# Designing a minibinder against a helix-hairpin-helix protein

An exposed methionine stands out on the target, a helix-hairpin-helix DNA-binding motif class 1 domain-containing protein from Polyangiaceae. It lies near the end of a helix that also presents small alanines and a threonine, with several lysines around the edges.

Target sequence, possibly one domain of the protein: MLDGGIADAEVPATAVLPDGRVVLNLASAEDLRRLPGIGPTKAAGILALRMKLKRFRKIEDLRRVKGIGRRSLERLRPLCVVDPP

Starting minibinder, 69 residues in three helices: MNPEDEMVRRAEPVIPYLVARSRRRRAAGAPPGEGDDADMDRFIDDLADEYERTGDPRRALRIINRFFS

Predicted complex (target, then binder):
């Protein structure tokens, strides 16, 4: 009865916050693909842009990815943060 | 230690993902996207081809920098 007996999965320290928001500067491609309108191609573009910029400074940086326009950005804004809190 | 370097190190390696994305799309015979996705898929294909030939991440990074310049 000693070892806790319960091998619960540890919550990973990842790019997804407890409230579900994605941290853009830490996100993997899989994390990004969870976002609405972000398929494999756009996730690849977001990662490539992050490498060019070294890090995102504001969510508006995402508009440099072709296909992420003003309406897409507004849908993403409540679902993302740029950096960990 | 530099917080920016730490944040980049925690991010998933981008170049291997881009290469895998290109290989998967082309092996499946999937057409490139239309409009903006077409340009992005072509960029990714160019990067993957260059990296596959050279193994040199700096060449891949130059392609990225040019695409977003």

All structures and outcomes here are predictions, and none has been checked by experiment. Each step makes one or more swaps in the baseline, the best binder so far.

## The helical face and its edges

Step 1 changes alanine 11 to tryptophan, arginine 21 to valine and phenylalanine 43 to tyrosine. Predicted affinity falls sharply. In the baseline, binder Arg21 in helix 1 rests on target Pro40 and hydrogen-bonds to target Thr41, binder Phe43 in helix 2 covers target Ala48, and binder Ala11 has no lasting contact. The variant cannot be placed reliably, so no new contacts explain the loss.

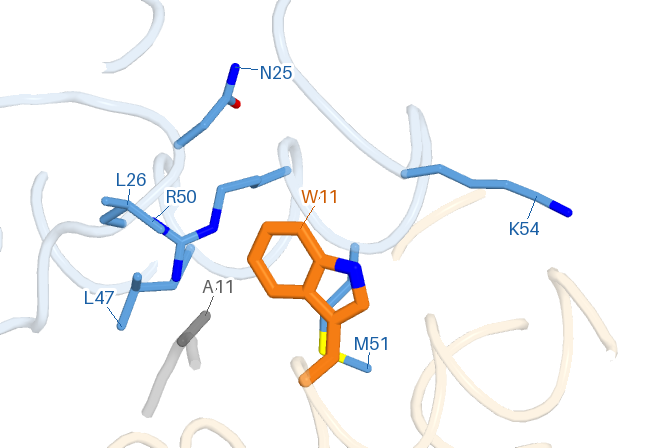
Alanine 11 to tryptophan, overlaid on the baseline pose, with the old side chain gray, the new one orange and target residues including Leu47, Arg50 and Met51 blue. Dashes in these pictures mark polar contacts in a single prediction; the discussion ignores those that don't recur across predictions.

Step 2 swaps tyrosine 17 to phenylalanine, aspartate 37 to phenylalanine and phenylalanine 68 to asparagine. Computed binding is about level, and the baseline stays. The binder docks differently: its residue 17 keeps target Ala44 but trades Ala29 and Leu47 for Thr41. Binder Phe37 lies against target Lys66, giving up the salt bridge to Lys42, while binder Asn68 only grazes target Lys54. The new arrangement may offset the lost contacts.

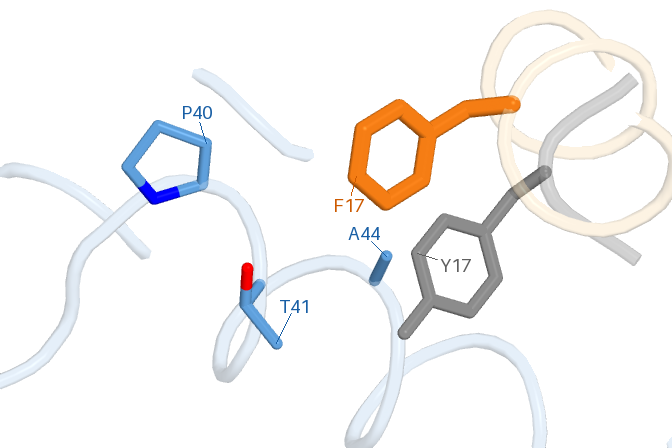
Tyrosine 17 to phenylalanine near target Pro40, Thr41 and Ala44, with the old binder overlaid on the new pose.

Step 3 combines arginine 21 to glutamate, aspartate 36 to isoleucine and isoleucine 64 to leucine. The predicted loss is large, and no dependable pose emerges. Binder Asp36, in a loop, normally hydrogen-bonds to the backbone of target Gly67, which an isoleucine side chain cannot do. Binder Ile64 in helix 3 normally fits against target Ala48 and Met51. Any of the swaps could be responsible.

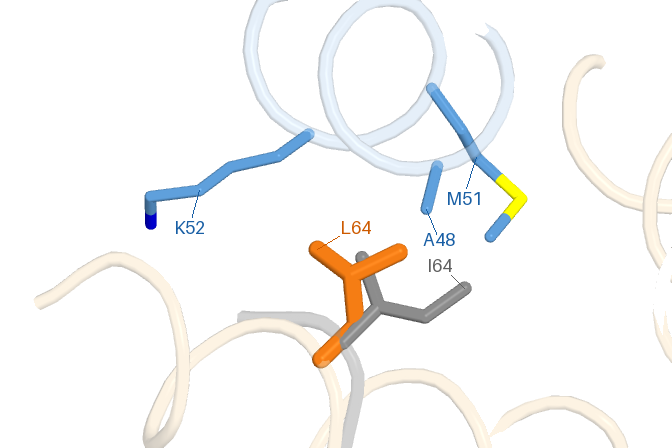
Isoleucine 64 to leucine beside target Ala48, Met51 and Lys52.

Step 4 takes aspartate 36 to glutamate, aspartate 41 to arginine and leucine 61 to histidine. The modelled interaction gets weaker. The old side chains meet the target's Lys66–Gly67 loop, Thr41 and Met51, respectively. The binder now sits differently, and none of the replacements holds a contact. Losing both hydrogen bonds and nonpolar packing plausibly accounts for the decline.

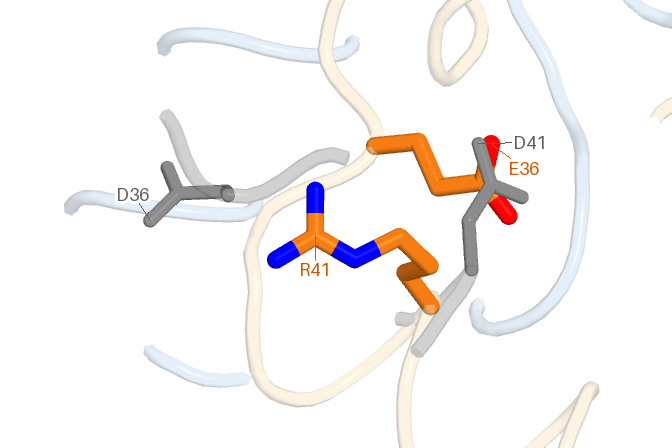
Aspartate 36 to glutamate and aspartate 41 to arginine, with the old binder overlaid on the new pose and no target residue near enough to draw.

Step 5 changes glutamate 4 to proline, aspartate 37 to leucine and aspartate 41 to glutamine. It comes out far behind in the prediction, without a reliable placement. The swaps remove the acidic groups that bond to target Lys42 and Thr41. Binder position 4 has no regular contact, although proline there could disturb helix 1.

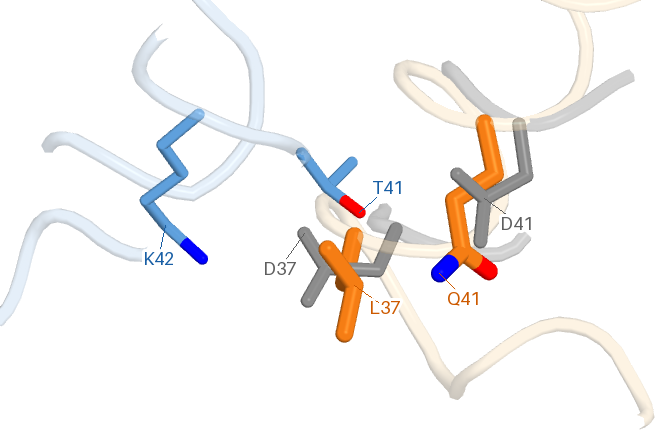
Aspartate 37 to leucine and aspartate 41 to glutamine, overlaid on the baseline pose by target Thr41 and Lys42.

## The end of binder helix 3

Step 6 swaps glutamate 12 to lysine, aspartate 36 to glutamine and phenylalanine 68 to glutamate. Computed binding goes down steeply. Binder Phe68 normally nestles among target Ala48, Leu49 and Lys52, with a backbone hydrogen bond to Arg64. A carboxylate probably suits this largely nonpolar patch poorly. However, the pose is uncertain, and the binder also changes at its contacting loop and at the noncontacting position 12.

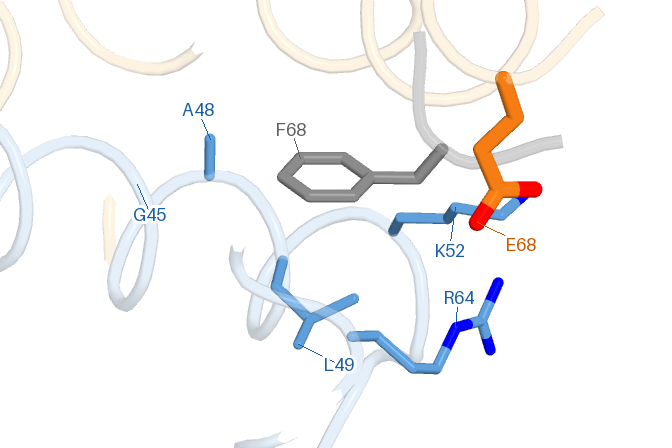
Phenylalanine 68 to glutamate, overlaid on the baseline pose near target Ala48, Leu49, Lys52 and Arg64.

Step 7 brings tyrosine 17 to aspartate, arginine 21 to isoleucine and phenylalanine 68 to methionine. Predicted affinity falls. Binder Met68 still covers the ring's patch but lacks the bond to target Arg64. Binder Asp17 keeps only target Ala29, and binder Ile21 exchanges the hydrogen bond to target Thr41 for nonpolar contacts. Binder Arg24 also approaches target Arg33, which may add repulsion.

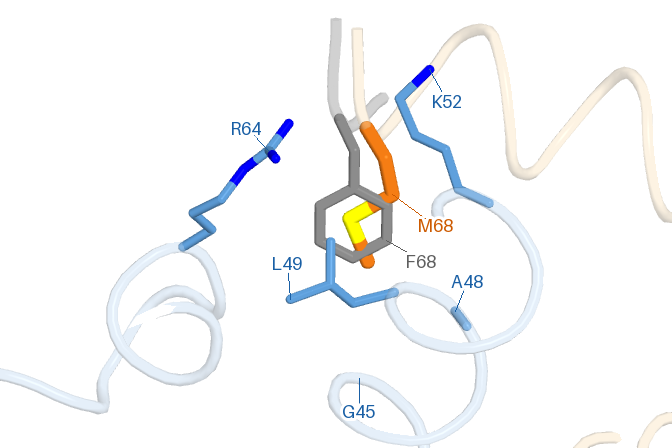
Phenylalanine 68 to methionine among target Gly45, Ala48, Leu49, Lys52 and Arg64.

## Binder helix 2 and its neighbours

Step 8 changes aspartate 41 to threonine, phenylalanine 43 to tryptophan and leucine 61 to tryptophan. The modelled interaction gets much weaker. Binder Phe43 and Leu61 already touch target Ala48 and Met51, so bulky tryptophans may overcrowd the interface. With no trustworthy pose, and the hydrogen-bonding partner of target Thr41 also changed, this remains a guess.

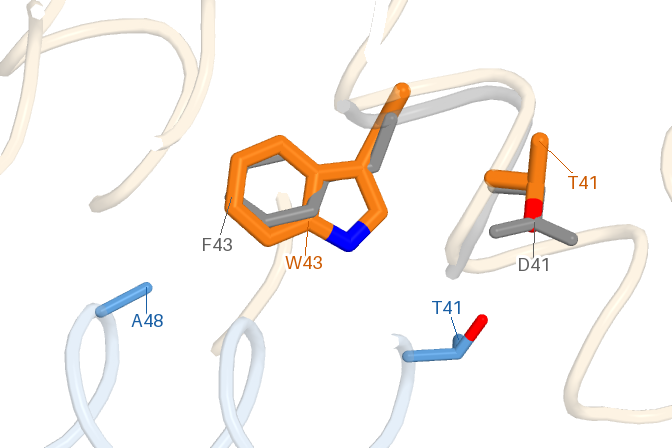
Phenylalanine 43 to tryptophan and aspartate 41 to threonine near target Thr41 and Ala48.

Step 9 takes aspartate 37 to serine, aspartate 39 to lysine and leucine 61 to tyrosine. The result is a large predicted loss. The two aspartates normally form salt bridges with target Lys42 and Lys66, and the variant finds no convincing placement. Putting positive charge beside those lysines could be costly, as could the larger side chain facing target Met51.

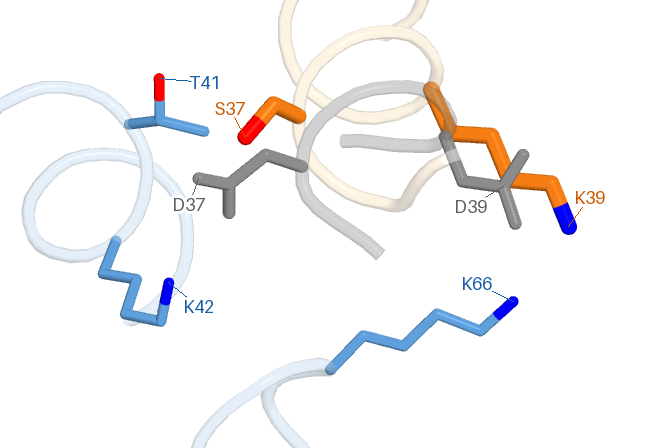
Aspartate 37 to serine and aspartate 39 to lysine, overlaid on the baseline pose by target Thr41, Lys42 and Lys66.

Step 10 swaps asparagine 2 to serine, arginine 21 to glutamate and phenylalanine 67 to histidine. Predicted affinity rises, and all three swaps enter the baseline. Binder His67 reaches target Lys66, where the phenylalanine had no regular partner. Binder Glu21 merely brushes target Pro40, and binder position 2 stays out of contact.

Elsewhere, binder Arg10 now leans on target Met51 and hydrogen-bonds to the backbone of Met51 and Lys52. These additions may outweigh the losses, which include the salt bridge from binder Asp39. Glutamate 21 also appears in step 3, a reminder that a combined result says little about each member.

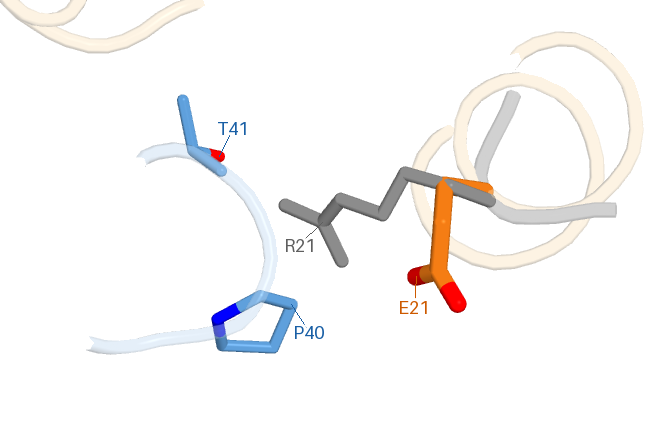
Arginine 21 to glutamate beside target Pro40 and Thr41.

Step 11 makes one swap, isoleucine 44 to asparagine. Computed binding drops a long way. Binder Ile44 in helix 2 sits against target Thr41, whereas the asparagine hardly reaches target Ala44. Binder Arg10 also loses its bond to target Lys52. The two side chains are similar in size, so the position seems to need nonpolar character, perhaps for the binder's own core too.

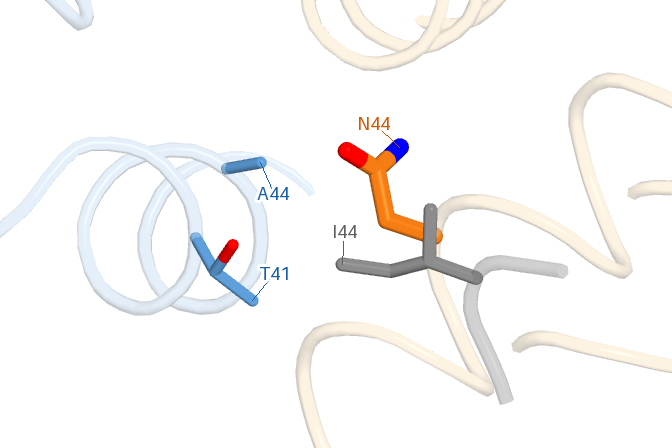
Isoleucine 44 to asparagine near target Thr41 and Ala44.

Step 12 changes only aspartate 39 to proline. This brings a predicted gain and is carried forward. Both side chains lie against target Lys66. Binder Asp36, however, gives up its bond to target Gly67 for a salt bridge with Lys42, and binder Asp37 regains target Thr41. Proline restricts the backbone and is often tolerated in a helix's first turn, so it may help position these neighbouring acids.

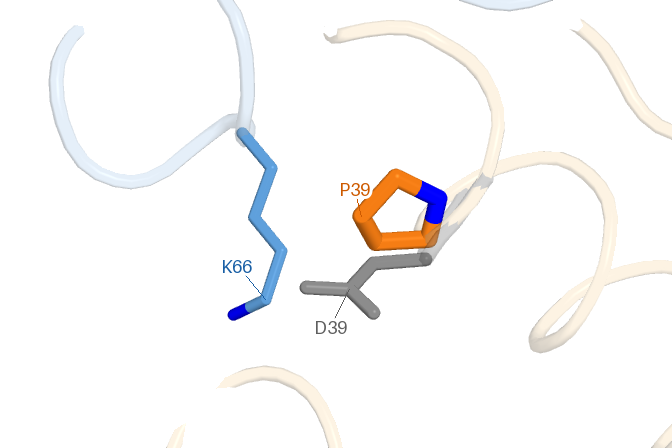
Aspartate 39 to proline beside target Lys66.

## Binder helices 1 and 2 along the target helix

Step 13 combines tyrosine 17 to valine, aspartate 41 to glutamate and aspartate 49 to arginine. It comes out ahead in the prediction and becomes the baseline. The swapped residues' own contacts do not explain why: binder Val17 only skims target Ala29 and Leu47, binder Glu41 loses the hydrogen bond to target Thr41, and binder position 49 remains without a partner.

Meanwhile, binder Met7, Val14 and Leu18 pick up contacts with target Lys52, Leu47 and Ala48, respectively. Removing the tyrosine ring may let helix 1 settle closer, but no variant isolates that swap.

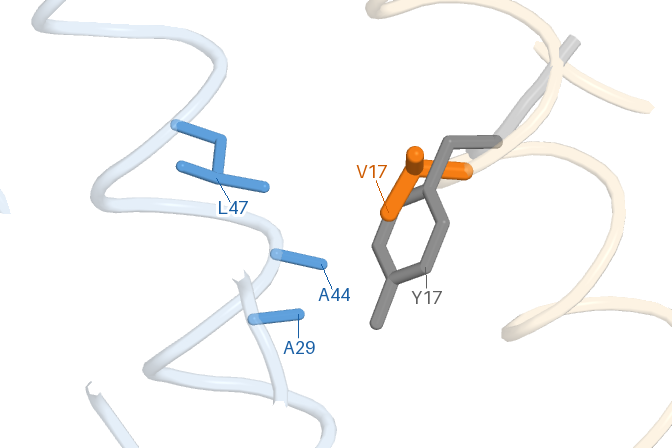
Tyrosine 17 to valine near target Ala29, Ala44 and Leu47.

Step 14 lengthens aspartate 37 to glutamate. Predicted affinity is essentially unchanged, so the aspartate stays. Binder Glu37 preserves the salt bridge to target Lys42 and also touches Thr41, while binder Met7 loses target Lys52. Either acid apparently serves, perhaps because lysine is flexible enough to meet both.

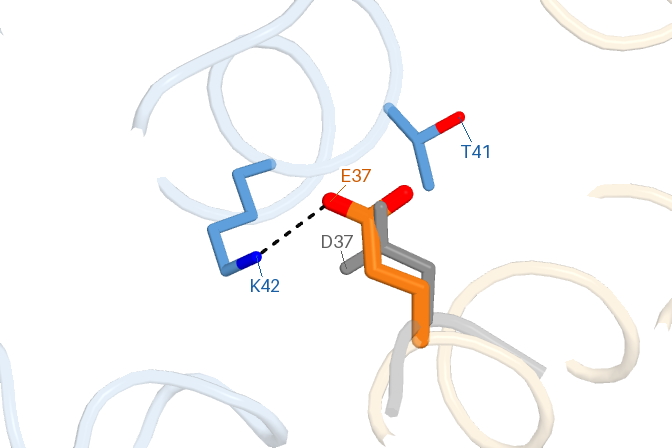
Aspartate 37 to glutamate beside target Thr41 and Lys42.

Step 15 swaps valine 14 to lysine, glutamate 21 to isoleucine and asparagine 65 to glutamate. The modelled interaction weakens greatly. In the current baseline, binder Glu21 lies across target Pro40, Thr41 and Ala44 and hydrogen-bonds to Thr41, a bond that isoleucine forfeits. Binder Lys14 loses target Leu47 and brings charge beside Met51, from which binder Arg10 withdraws. Binder Glu65 turns a hydrogen bond with target Lys52 into a salt bridge, evidently without compensating.

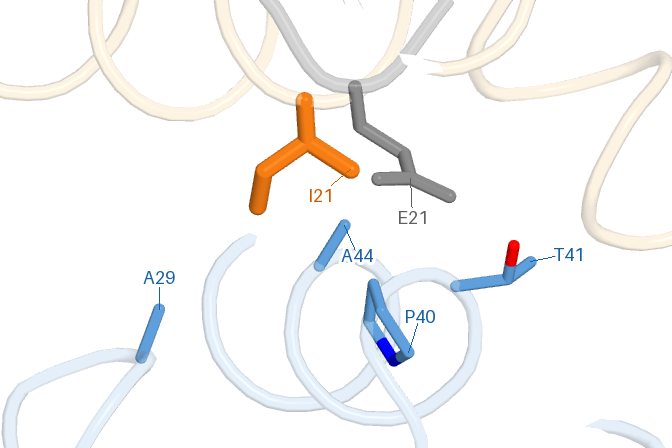
Glutamate 21 to isoleucine near target Ala29, Pro40, Thr41 and Ala44.

Step 16 takes leucine 18 to lysine, glutamate 21 to serine and arginine 24 to glutamate. Computed binding goes down heavily. The binder shifts, and all three helix 1 positions disengage: 18 from target Ala44 and Ala48, 21 from the patch around target Thr41, and 24 from target Pro40. Lysine is probably a poor cover for alanine methyl groups, though its share of the loss is unknown.

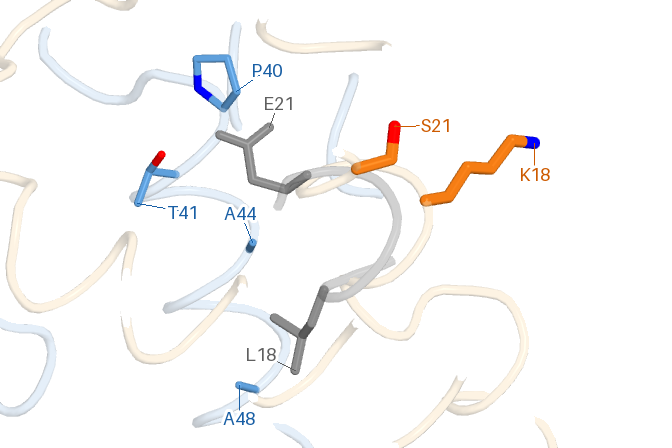
Glutamate 21 to serine and leucine 18 to lysine near target Pro40, Thr41, Ala44 and Ala48.

Step 17 changes phenylalanine 43 to tyrosine alone. Predicted affinity falls steeply. The ring now scarcely meets target Ala48, and binder Met7 loses target Lys52. Since tyrosine adds only a hydroxyl, the site probably has little tolerance for extra bulk or polarity. The same swap may have contributed in step 1.

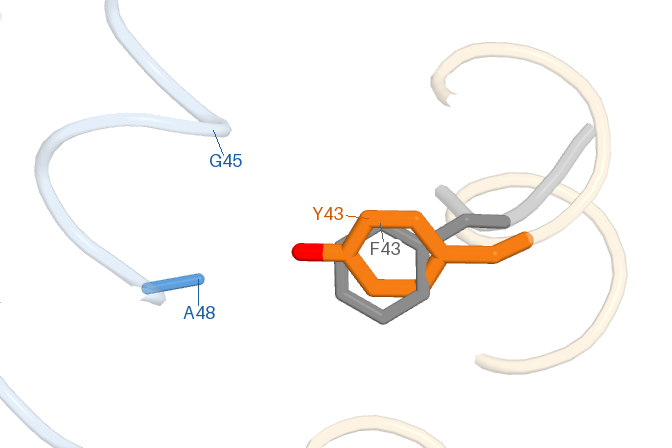
Phenylalanine 43 to tyrosine beside target Gly45 and Ala48.

Step 18 combines glutamate 21 to isoleucine, arginine 24 to histidine and phenylalanine 43 to aspartate. It lands far behind in the prediction. Binder Asp43 and Leu18 both lose target Ala48, and binder His24 loses target Pro40. Binder Ile21 cannot hydrogen-bond to target Thr41, although binder Glu41 now does. Uncovering Ala48 is a likely contributor, consistent with step 17.

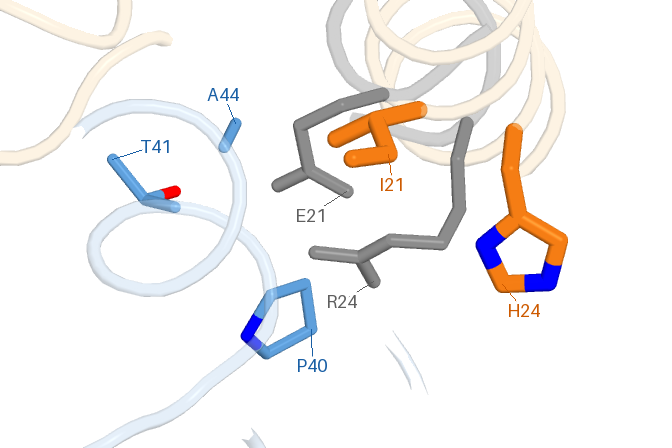
Glutamate 21 to isoleucine and arginine 24 to histidine near target Pro40, Thr41 and Ala44.

## The whole interface

The best design is the baseline from step 13, which carries the swaps of steps 10, 12 and 13. Its interface is modelled with confidence, and its predicted binding is far stronger than that of the starting design.

Final sequence: MSPEDEMVRRAEPVIPVLVAESRRRRAAGAPPGEGDDAPMERFIDDLAREYERTGDPRRALRIINRHFS

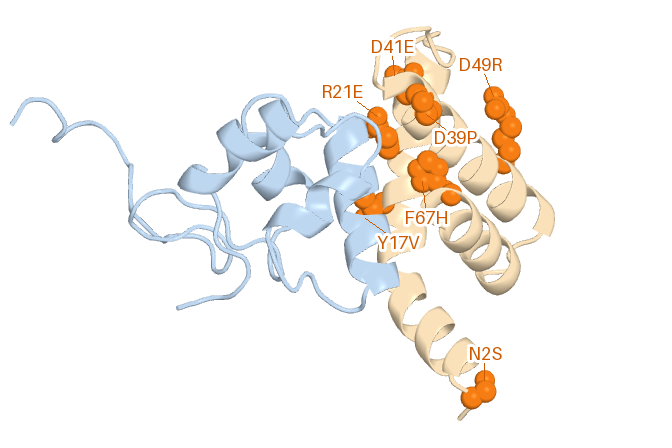
The final complex, with the target pale blue, the binder pale orange and side chains that differ from the start as orange spheres.

The predictions favor a close-fitting nonpolar centre. Binder Leu18, Phe43 and Phe68 surround target Ala48, binder Val14, Leu61 and Ile64 meet target Met51, and binder Met40 covers target Gly45. The clearest evidence, from single swaps, supports keeping phenylalanine at binder position 43 and isoleucine at 44, and placing proline at 39.

Around the rim, they favor polar partners: either acid at binder position 37 for target Lys42, binder Glu21 for target Thr41, and binder Arg10 for the backbone of target Met51. Support for Glu21, as for binder His67 and the small Val17, comes only from combined swaps, and Arg10 is never varied.

The predictions argue against adding polarity at binder positions 43 and 44. More tentatively, they disfavor charge at 14, 18 or 68, aromatic bulk at 61, and a binder lysine facing the target's own lysines.